# Side-chain replacements in a nanobody against an ABC transporter protein

The site posed a mixed chemical problem: a binder had to cover exposed leucines and aromatic rings while accommodating loops that carried both aspartates and arginines. The target was an ABC transporter domain-containing protein from Pseudomonadota. All structures were computer models, and every effect on binding was predicted from them rather than measured.

Target sequence: MHDLSFSYSGQPVLESVSFELKAGEFAVLLGPNGAGKTTLFSLITRLYDYRQGEIRVGGLDLHRHSVEAHARMGVVFQQPTLDMDLSVRQNLSYHGALHGMTPAEAKRRASQQLTRMEMQGSLNLRVRHLSGGQRRRVEIARGLLHEPRLLLLDEPTVGLDIASRRGLVEHVHRLCREQGVAVLWATHLIDEVYPEDRVIVLHRGQVCADGGIGDIMAQTSSDSIGDAFDRLTEGETR

Starting nanobody: QVQLVESGGGLVQAGGSLRLSCAASGSIRFAYQVGWYRQAPGKQRELVAAIFGHGSTFYADSVKGRFTLSRDNAKNTVYLQMNSLKPEDTAVYYCNVVIGGRYWGQGTQVTVSS

A model of the two together, with the target as the first chain:
């Protein structure tokens, strides 16, 4: 069963992009800025409409079952979406309520998810008092509160220091492994890729490679995934 | 960036009705969340009503049965119909949209007199 199936061709940004994610799979959508990552993300979250193509989440077509498909996904946007003037507790409680949880259920799940993100001590802090890395961990905990099958993260480490970035990447990989949540992790940063990850390289709106690190290195006759990425994107940066 | 402009607030006697409107500068058809918060003087901002993009609707217990949230996607407008208003509903009401970020309006004052 595929927790994400994506097939789309809609000029001018994306050209014949197709891929699927299995349950529990960690896939890195790797590409330079401007490659089409945000457009792809926006199509899956229905921030953009589409006429041609097929997108399924948890087996549900986004056109026909949009409400139910959205309930099966957690989303971490590139721009922060927490209410800065409320506490961590209030942010998670409101998210739980919006997903139909009782206050008791939302509280239990919030405690569980915050513990997994090493944020258990922040429950009563206002979000504006958290660091950027702490806010990202809370956003991920919120995104998981309704127990989605798919977690979508659009460049979630932007603006974080090295230690915070490394910690966030590690936590989400562990989440994927231990809870079986399929993950689509959009980034332009090669050091966020783990050896066992599936890598989908996006450049100029096209999938240039899709596979394990070893396969991509062989495809490009490269000594490292970084060299492979550089060759596939013609060394394009930022 | 989405700009939000609230209207429809004002002074009303207890038991009366008001309809709040929130006009968005751009499309909110596929917004992740749209809704209304309120903040009374000296109190913390609280969620009043919201719609997830997937159609789930939330109402605070204090307003259930009295307030109705709706939207007109063609007009990029969110509405809050407030009936049977009580003095404790007095607050600044803020429109809120989550669409690639969280955006707020400037607020509209609702005052309910005894």
């Amino acid at each position: 069963m595929h927790d994400l199936s994506f097939s789309y061709s809609g000029q001018p940004v994306l050209e014949s992009v197709s891929f699927e994610l299995k349950a529990g799979e960690f896939a890195v959508l790797l590409g330079p800025n401007g490659a089409g990552k945000t457009t792809l993300f926006s199509l899956i979250t229905r921030l953009y409409d589409y006429r041609q193509g097929e997108i399924r989440v948890g087996g549900l077509d986004l056109h026909r079952h949009s409400v139910e498909a959205h309930a099966r996904m957690g989303v971490v946007f590139q721009q922060p979406t927490l209410d800065m003037d409320l506490s961590v507790r209030q942010n998670l409680s409101y998210h739980g309520a919006l997903h139909g949880m009782t206050p008791a259920e939302a509280k239990r799940r919030a405690s569980q998810q915050l513990t997994r993100m090493e944020m258990q001590g922040s429950l009563n802090l206002r979000v504006r008092h958290l660091s950027g890395g702490q806010r990202r961990r809370v956003e991920i905990a919120r995104g998981l509160l309704h127990e989605p099958r798919l977690l979508l993260l659009d460049e979630p480490t932007v603006g974080l220091d090295i230690a915070s970035r490394r910690g966030l990447v590690e936590h989400v990989h562990r989440l994927c492994r231990e809870q079986g949540v399929a993950v689509l992790w959009a980034t332009h940063l090669i050091d966020e890729v783990y050896p066992e990850d599936r890598v989908i390289v996006l450049h100029r709106g096209q999938v240039c490679a899709d596979g394990g690190i070893g396969d991509i290195m062989a495809q490009t006759s490269s000594d490292s995934i970084g060299d492979a990425f550089d060759r596939l994107t013609e060394g394009e940066t930022r | 960036q989405v700009q939000l402009v609230e209207s429809g607030g004002g002074l009303v006697q207890a038991g009366g009705s008001l309809r709040l409107s929130c006009a968005a500068s751009g499309s909110i058809r596929f917004a992740y969340q749209v809704g209304w918060y309120r903040q009374a003087p000296g109190k913390q901002r609280e969620l009043v009503a919201a719609i997830f993009g997937h159609g789930s609707t939330f109402y605070a217990d204090s307003v259930k049965g009295r307030f109705t949230l709706s939207r007109d996607n063609a007009k990029n407008t969110v509405y809050l119909q407030m009936n049977s208003l009580k003095p404790e509903d007095t607050a600044v009401y803020y429109c809120n949209v989550v669409i690639g970020g969280r955006y707020w309006g400037q607020g509209t004052q609702v005052t309910v007199s005894s």

Residues were numbered sequentially along each chain, without an antibody numbering scheme. The nanobody used its framework as well as its three binding loops, CDR1 to CDR3. Binder Tyr37, Leu47, Phe52 and Phe58 covered a helical patch around target Tyr94 and Leu98, while binder Arg45 formed salt bridges with target Asp83 and Asp85. CDR1 and CDR3 met the target loops around Leu47 and Thr81. Each round began from the baseline, the best design so far, which was initially this nanobody.

## 1. Phe30Tyr

Replacing CDR1 Phe30 with tyrosine was expected to leave affinity about the same. Phenylalanine had rested against target Arg46, Leu47 and Asp49, whereas tyrosine only grazed Asp49. Elsewhere, a backbone hydrogen bond appeared between binder His54 and target Ser66, and one between binder Leu47 and target Tyr94 disappeared. Losing the ring's packing at no clear cost suggested that it contributed little overall. The baseline kept Phe30.

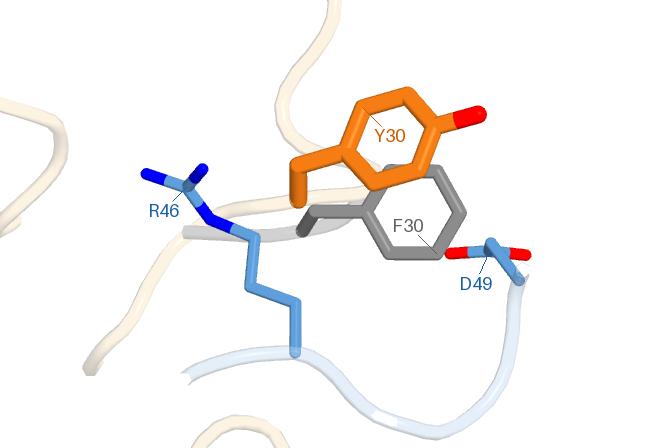
Phe30Tyr near target Arg46 and Asp49, with the old binder laid onto the new pose, the old side chain in gray, the new one in orange and target residues in blue. Throughout, dashed lines are the polar contacts of just the one model drawn; only those that persist from model to model count as bonds in the text.

## 2. Phe52Ile and Gly53Ser

Together, the CDR2 replacements Phe52Ile and Gly53Ser were expected to enhance affinity. Phe52 had contacted target Leu98 and His99, and the smaller, branched isoleucine retained the nonpolar contact with Leu98. Where glycine had made no consistent contact, Ser53 settled against target His70, which binder His54 released. Either a better fit at position 52 or the new serine contact could have been responsible. Both replacements entered the baseline.

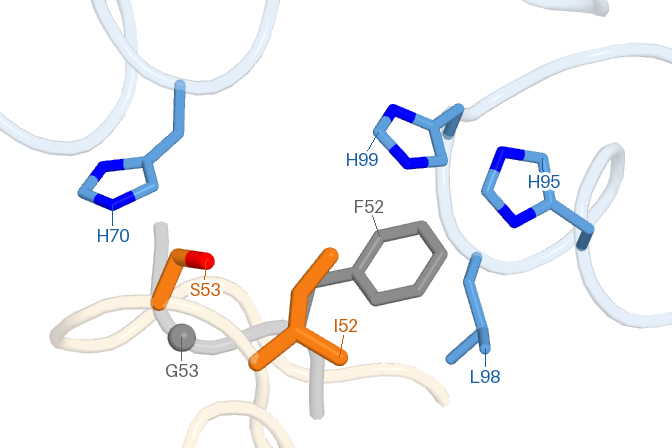
Phe52Ile and Gly53Ser with target His70, His95, Leu98 and His99.

## 3. Phe30Leu and Arg102Tyr

Combining Phe30Leu in CDR1 with Arg102Tyr in CDR3 was expected to reduce affinity sharply. The variant could not be placed reliably on the target, so its contacts were unknown. In the baseline, Phe30 lay along target residues Arg46 to Asp49. Arg102 packed against target Thr81 and hydrogen-bonded to its backbone, despite the nearby positive charge of target Arg142. Losing that bond may have outweighed any relief from repulsion, but the two replacements could not be judged separately. Neither was kept.

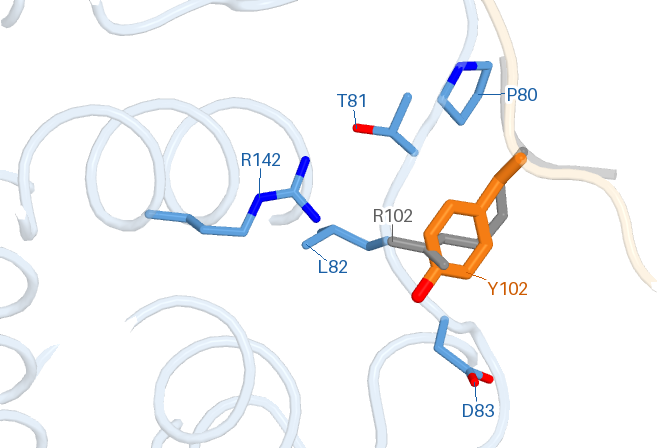
Arg102Tyr beside target Pro80, Thr81, Leu82, Asp83 and Arg142.

## 4. Gly101Ala

No appreciable change in affinity was expected from Gly101Ala in CDR3. Like glycine, alanine only skimmed target Gln79, Pro80 and Thr81, although binder His54 gained a contact with target Val67. The added methyl group seemed to be tolerated without finding a useful surface to cover. Gly101 stayed in the baseline.

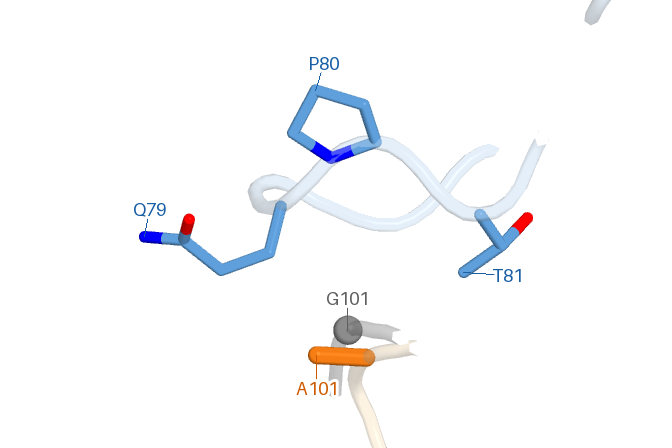
Gly101Ala alongside target Gln79, Pro80 and Thr81.

## 5. Tyr32Phe and Val98Ala

This round paired Tyr32Phe in CDR1 with Val98Ala in CDR3, and the pair was expected to reduce affinity greatly. Tyr32 had leaned on target Phe77, and Val98 on target Thr81. One replacement removed a hydroxyl capable of hydrogen bonding and the other removed nonpolar bulk. Either loss might have mattered, and modelling gave no dependable arrangement from which to tell. The baseline was unchanged.

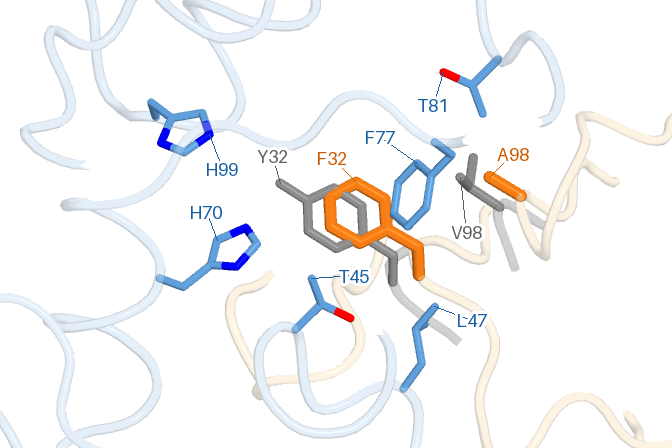
Tyr32Phe and Val98Ala among target residues including Phe77, Thr81 and His99.

## 6. Val98Tyr

On its own, Val98Tyr in CDR3 was expected to reduce affinity by a large margin. Valine's compact side chain had fitted against target Thr81, while the tyrosine variant yielded no trustworthy complex. A large aromatic ring may not have fitted there. Taken with round 5, this hinted at a need for roughly valine's size, although alanine had not been tested alone. Val98 was retained.

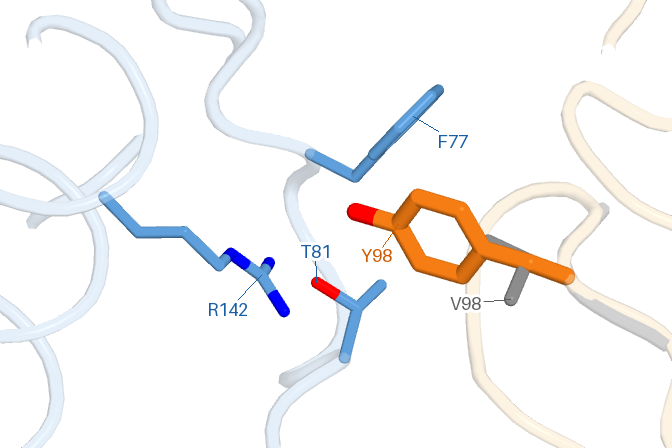
Val98Tyr, with the variant laid onto the earlier design's pose, near target Phe77, Thr81 and Arg142.

## 7. Phe30Gly

Removing a CDR1 side chain through Phe30Gly was expected to enhance affinity. The ring had covered target Arg46, Leu47, Tyr48 and Asp49, yet glycine merely brushed Arg46 and Leu47. Binder His54 also lost its packing against target Ser66. The contacts therefore did not explain the gain. Glycine may have allowed a more favorable loop conformation, or spared the cost of fitting a side chain against this partly charged surface. Gly30 joined the baseline.

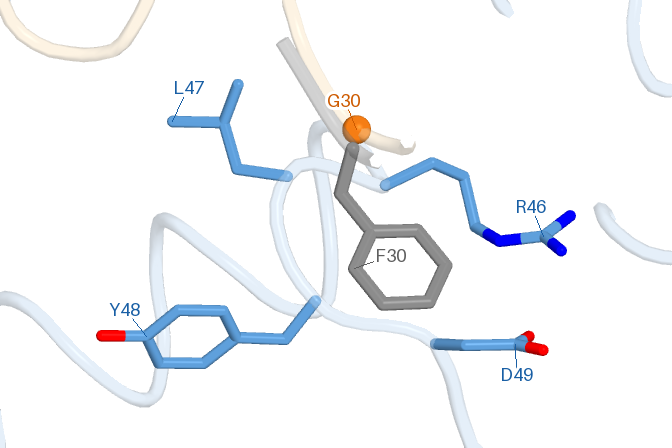
Phe30Gly opposite target Arg46, Leu47, Tyr48 and Asp49.

## 8. Ile99Thr

With Ile99Thr in CDR3, affinity was expected to remain essentially unchanged. Isoleucine had made a hydrophobic contact with target Leu47, which the shorter, more polar threonine hardly reached. That contact appeared dispensable, perhaps because threonine preserved the branching next to the backbone. The baseline kept Ile99.

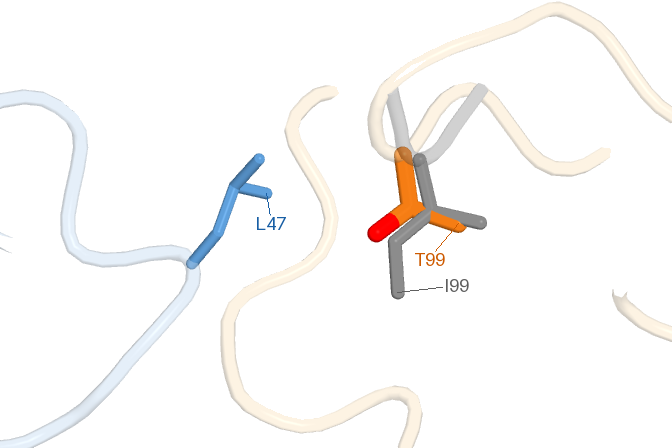
Ile99Thr next to target Leu47.

## 9. Gly101Asn

The CDR3 replacement Gly101Asn was expected to reduce affinity. Asparagine packed against target Gln79, where glycine had made only glancing contact with Gln79, Pro80 and Thr81. Its amide may have been partly shielded from water without a compensating hydrogen bond to the target. Since alanine had been tolerated, the position seemed to suit small residues, and glycine remained.

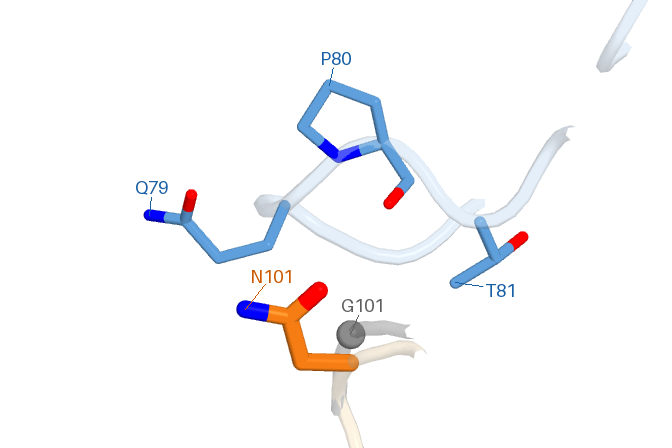
Gly101Asn with target Gln79, Pro80 and Thr81.

## 10. Gly100Arg

Introducing Gly100Arg into CDR3 was expected to enhance affinity. Glycine had scarcely touched target Leu47, Phe77 and Gln79. Arginine packed against target Leu47 and Phe77 and formed hydrogen bonds with target Ser42 and Tyr48, while binder Tyr32 gave up its contact with Phe77. Arginine probably suited this mixed surface because its long hydrocarbon stem could cover nonpolar groups while its guanidinium tip reached polar partners. Arg100 was carried into the baseline.

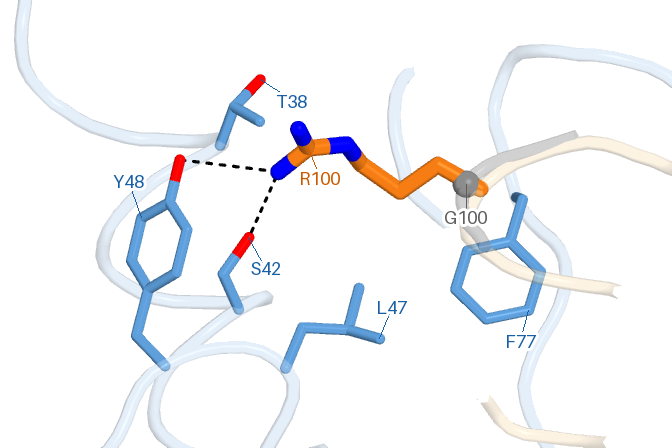
Gly100Arg among target Thr38, Ser42, Leu47, Tyr48 and Phe77.

## 11. Ile52Leu

Ile52Leu, an exchange of isomers in CDR2, was expected to reduce affinity. In the current baseline, isoleucine reached both target Leu98 and His99, but leucine reached only Leu98. Binder Leu47 also lost its contact with target Leu98, although binder Tyr32 returned to target Phe77. With size and hydrophobicity nearly constant, the position of the branch was the likely cause. Ile52 stayed.

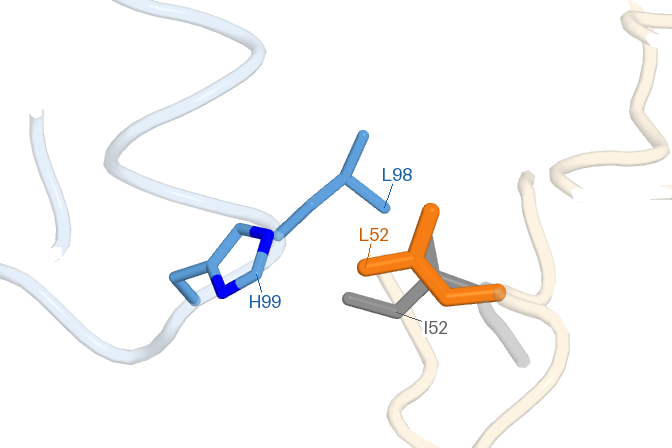
Ile52Leu beside target Leu98 and His99.

## 12. Gly30Lys and Gln33Phe

Two CDR1 replacements, Gly30Lys and Gln33Phe, were jointly expected to reduce affinity severely. Both turned faint contacts into packing, Lys30 against target Arg46 and Leu47 and Phe33 against target Leu98. However, lysine brought a positive charge close to Arg46. Binder Tyr37 also lost its packing against target Tyr94, as did binder Arg102 against target Asp83, while binder Tyr32 regained target Phe77. Repulsion and a disturbed fit were both plausible causes, but neither replacement could be singled out. The baseline stood.

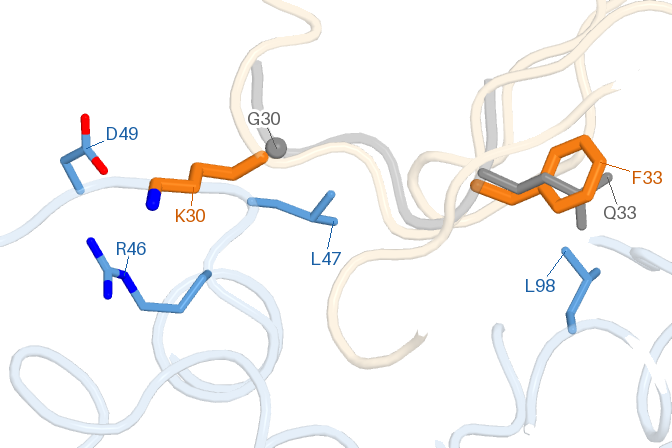
Gly30Lys and Gln33Phe with target Arg46, Leu47, Asp49 and Leu98.

## 13. Ile52Leu and Phe58Tyr

When Ile52Leu was combined with Phe58Tyr in CDR2, the pair was expected to reduce affinity. Leu52 again held target Leu98 but lost His99, and binder Tyr32 again met target Phe77. Tyr58 covered target Ala97 and Leu98 just as phenylalanine had, with no new hydrogen bond to the target. Given round 11, Ile52Leu could have accounted for the decline, which the added hydroxyl did not reverse. Neither replacement was adopted.

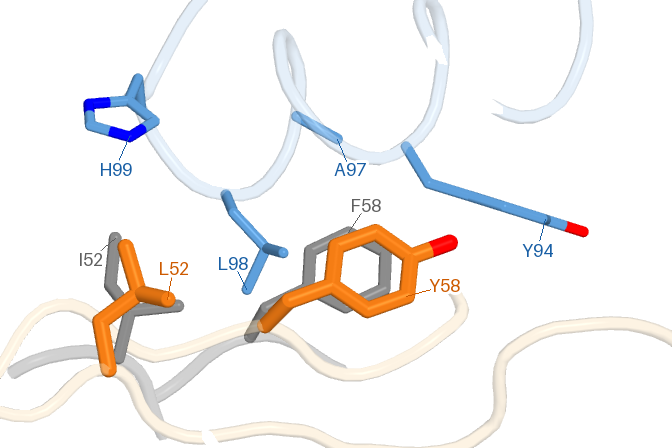
Ile52Leu and Phe58Tyr near target Tyr94, Ala97, Leu98 and His99.

## 14. Gly30Glu

Placing a negative charge in CDR1 through Gly30Glu was expected to reduce affinity. Glutamate packed against target Arg46 and Leu47, which glycine had only brushed, and formed a salt bridge with Arg46. Binder Tyr32 also recovered its contact with target Phe77. These apparently favorable contacts did not account for the result. As in round 7, backbone freedom or the absence of bulk may have mattered more than side-chain contacts. Gly30 was kept.

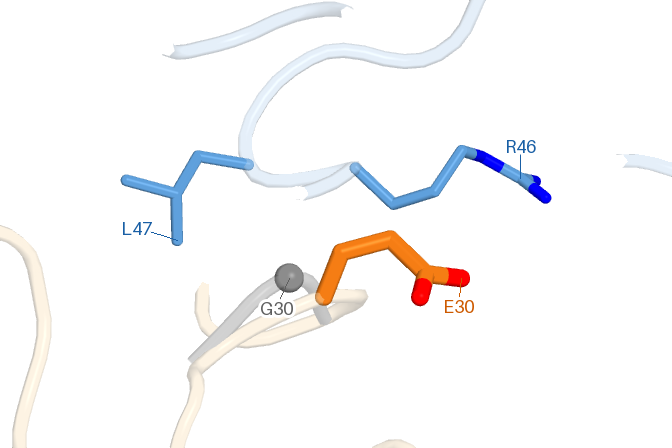
Gly30Glu facing target Arg46 and Leu47.

## The resulting design

The best design overall was the baseline from round 10, carrying Phe30Gly, Phe52Ile, Gly53Ser and Gly100Arg. Together these replacements were expected to enhance affinity greatly over the start, and the interface was modelled with confidence.

Final nanobody: QVQLVESGGGLVQAGGSLRLSCAASGSIRGAYQVGWYRQAPGKQRELVAAIISHGSTFYADSVKGRFTLSRDNAKNTVYLQMNSLKPEDTAVYYCNVVIRGRYWGQGTQVTVSS

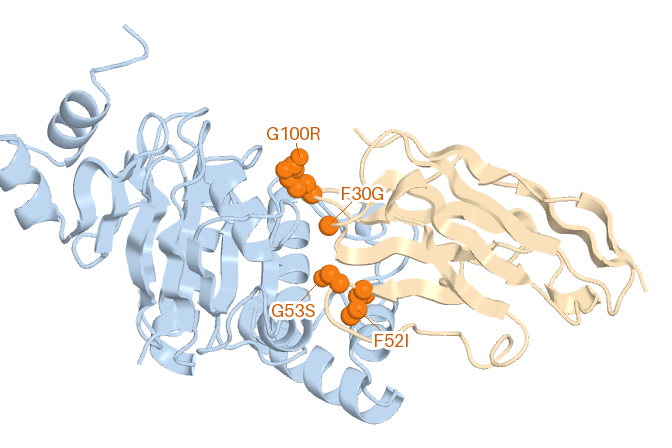
The whole final complex, with the target in pale blue, the binder in pale orange and the side chains that differ from the start as orange spheres.

## What the predictions favored

The favored interface covered the target helix bearing Tyr94, Ala97, Leu98 and His99 with nonpolar and aromatic side chains: binder Tyr37, Leu47, Ile52 and Phe58. Isoleucine was preferred to leucine at position 52, while the contribution of Ser53 was never isolated. Binder Tyr32 hydrogen-bonded to target His99, and binder His54 rested against target His70 and Ala71. From the framework, Arg45 paired with target Asp83 and Asp85, Gln44 hydrogen-bonded to target Gln90, and Trp104 lay against target Asp83, although no framework position was varied.

In CDR3, the predictions favored arginine at position 100, long enough to cover target Leu47 and Phe77 and able to hydrogen-bond to Ser42 and Tyr48. They also supported keeping compact Val98 and, less certainly, Arg102 against target Thr81. Binder position 99 tolerated threonine, and position 101 accepted glycine or alanine.

The predictions argued against tyrosine at binder position 98 and asparagine at 101. At position 30 they favored glycine over both a well-packed ring and a salt-bridging glutamate, so added contact alone was a poor guide to expected affinity there.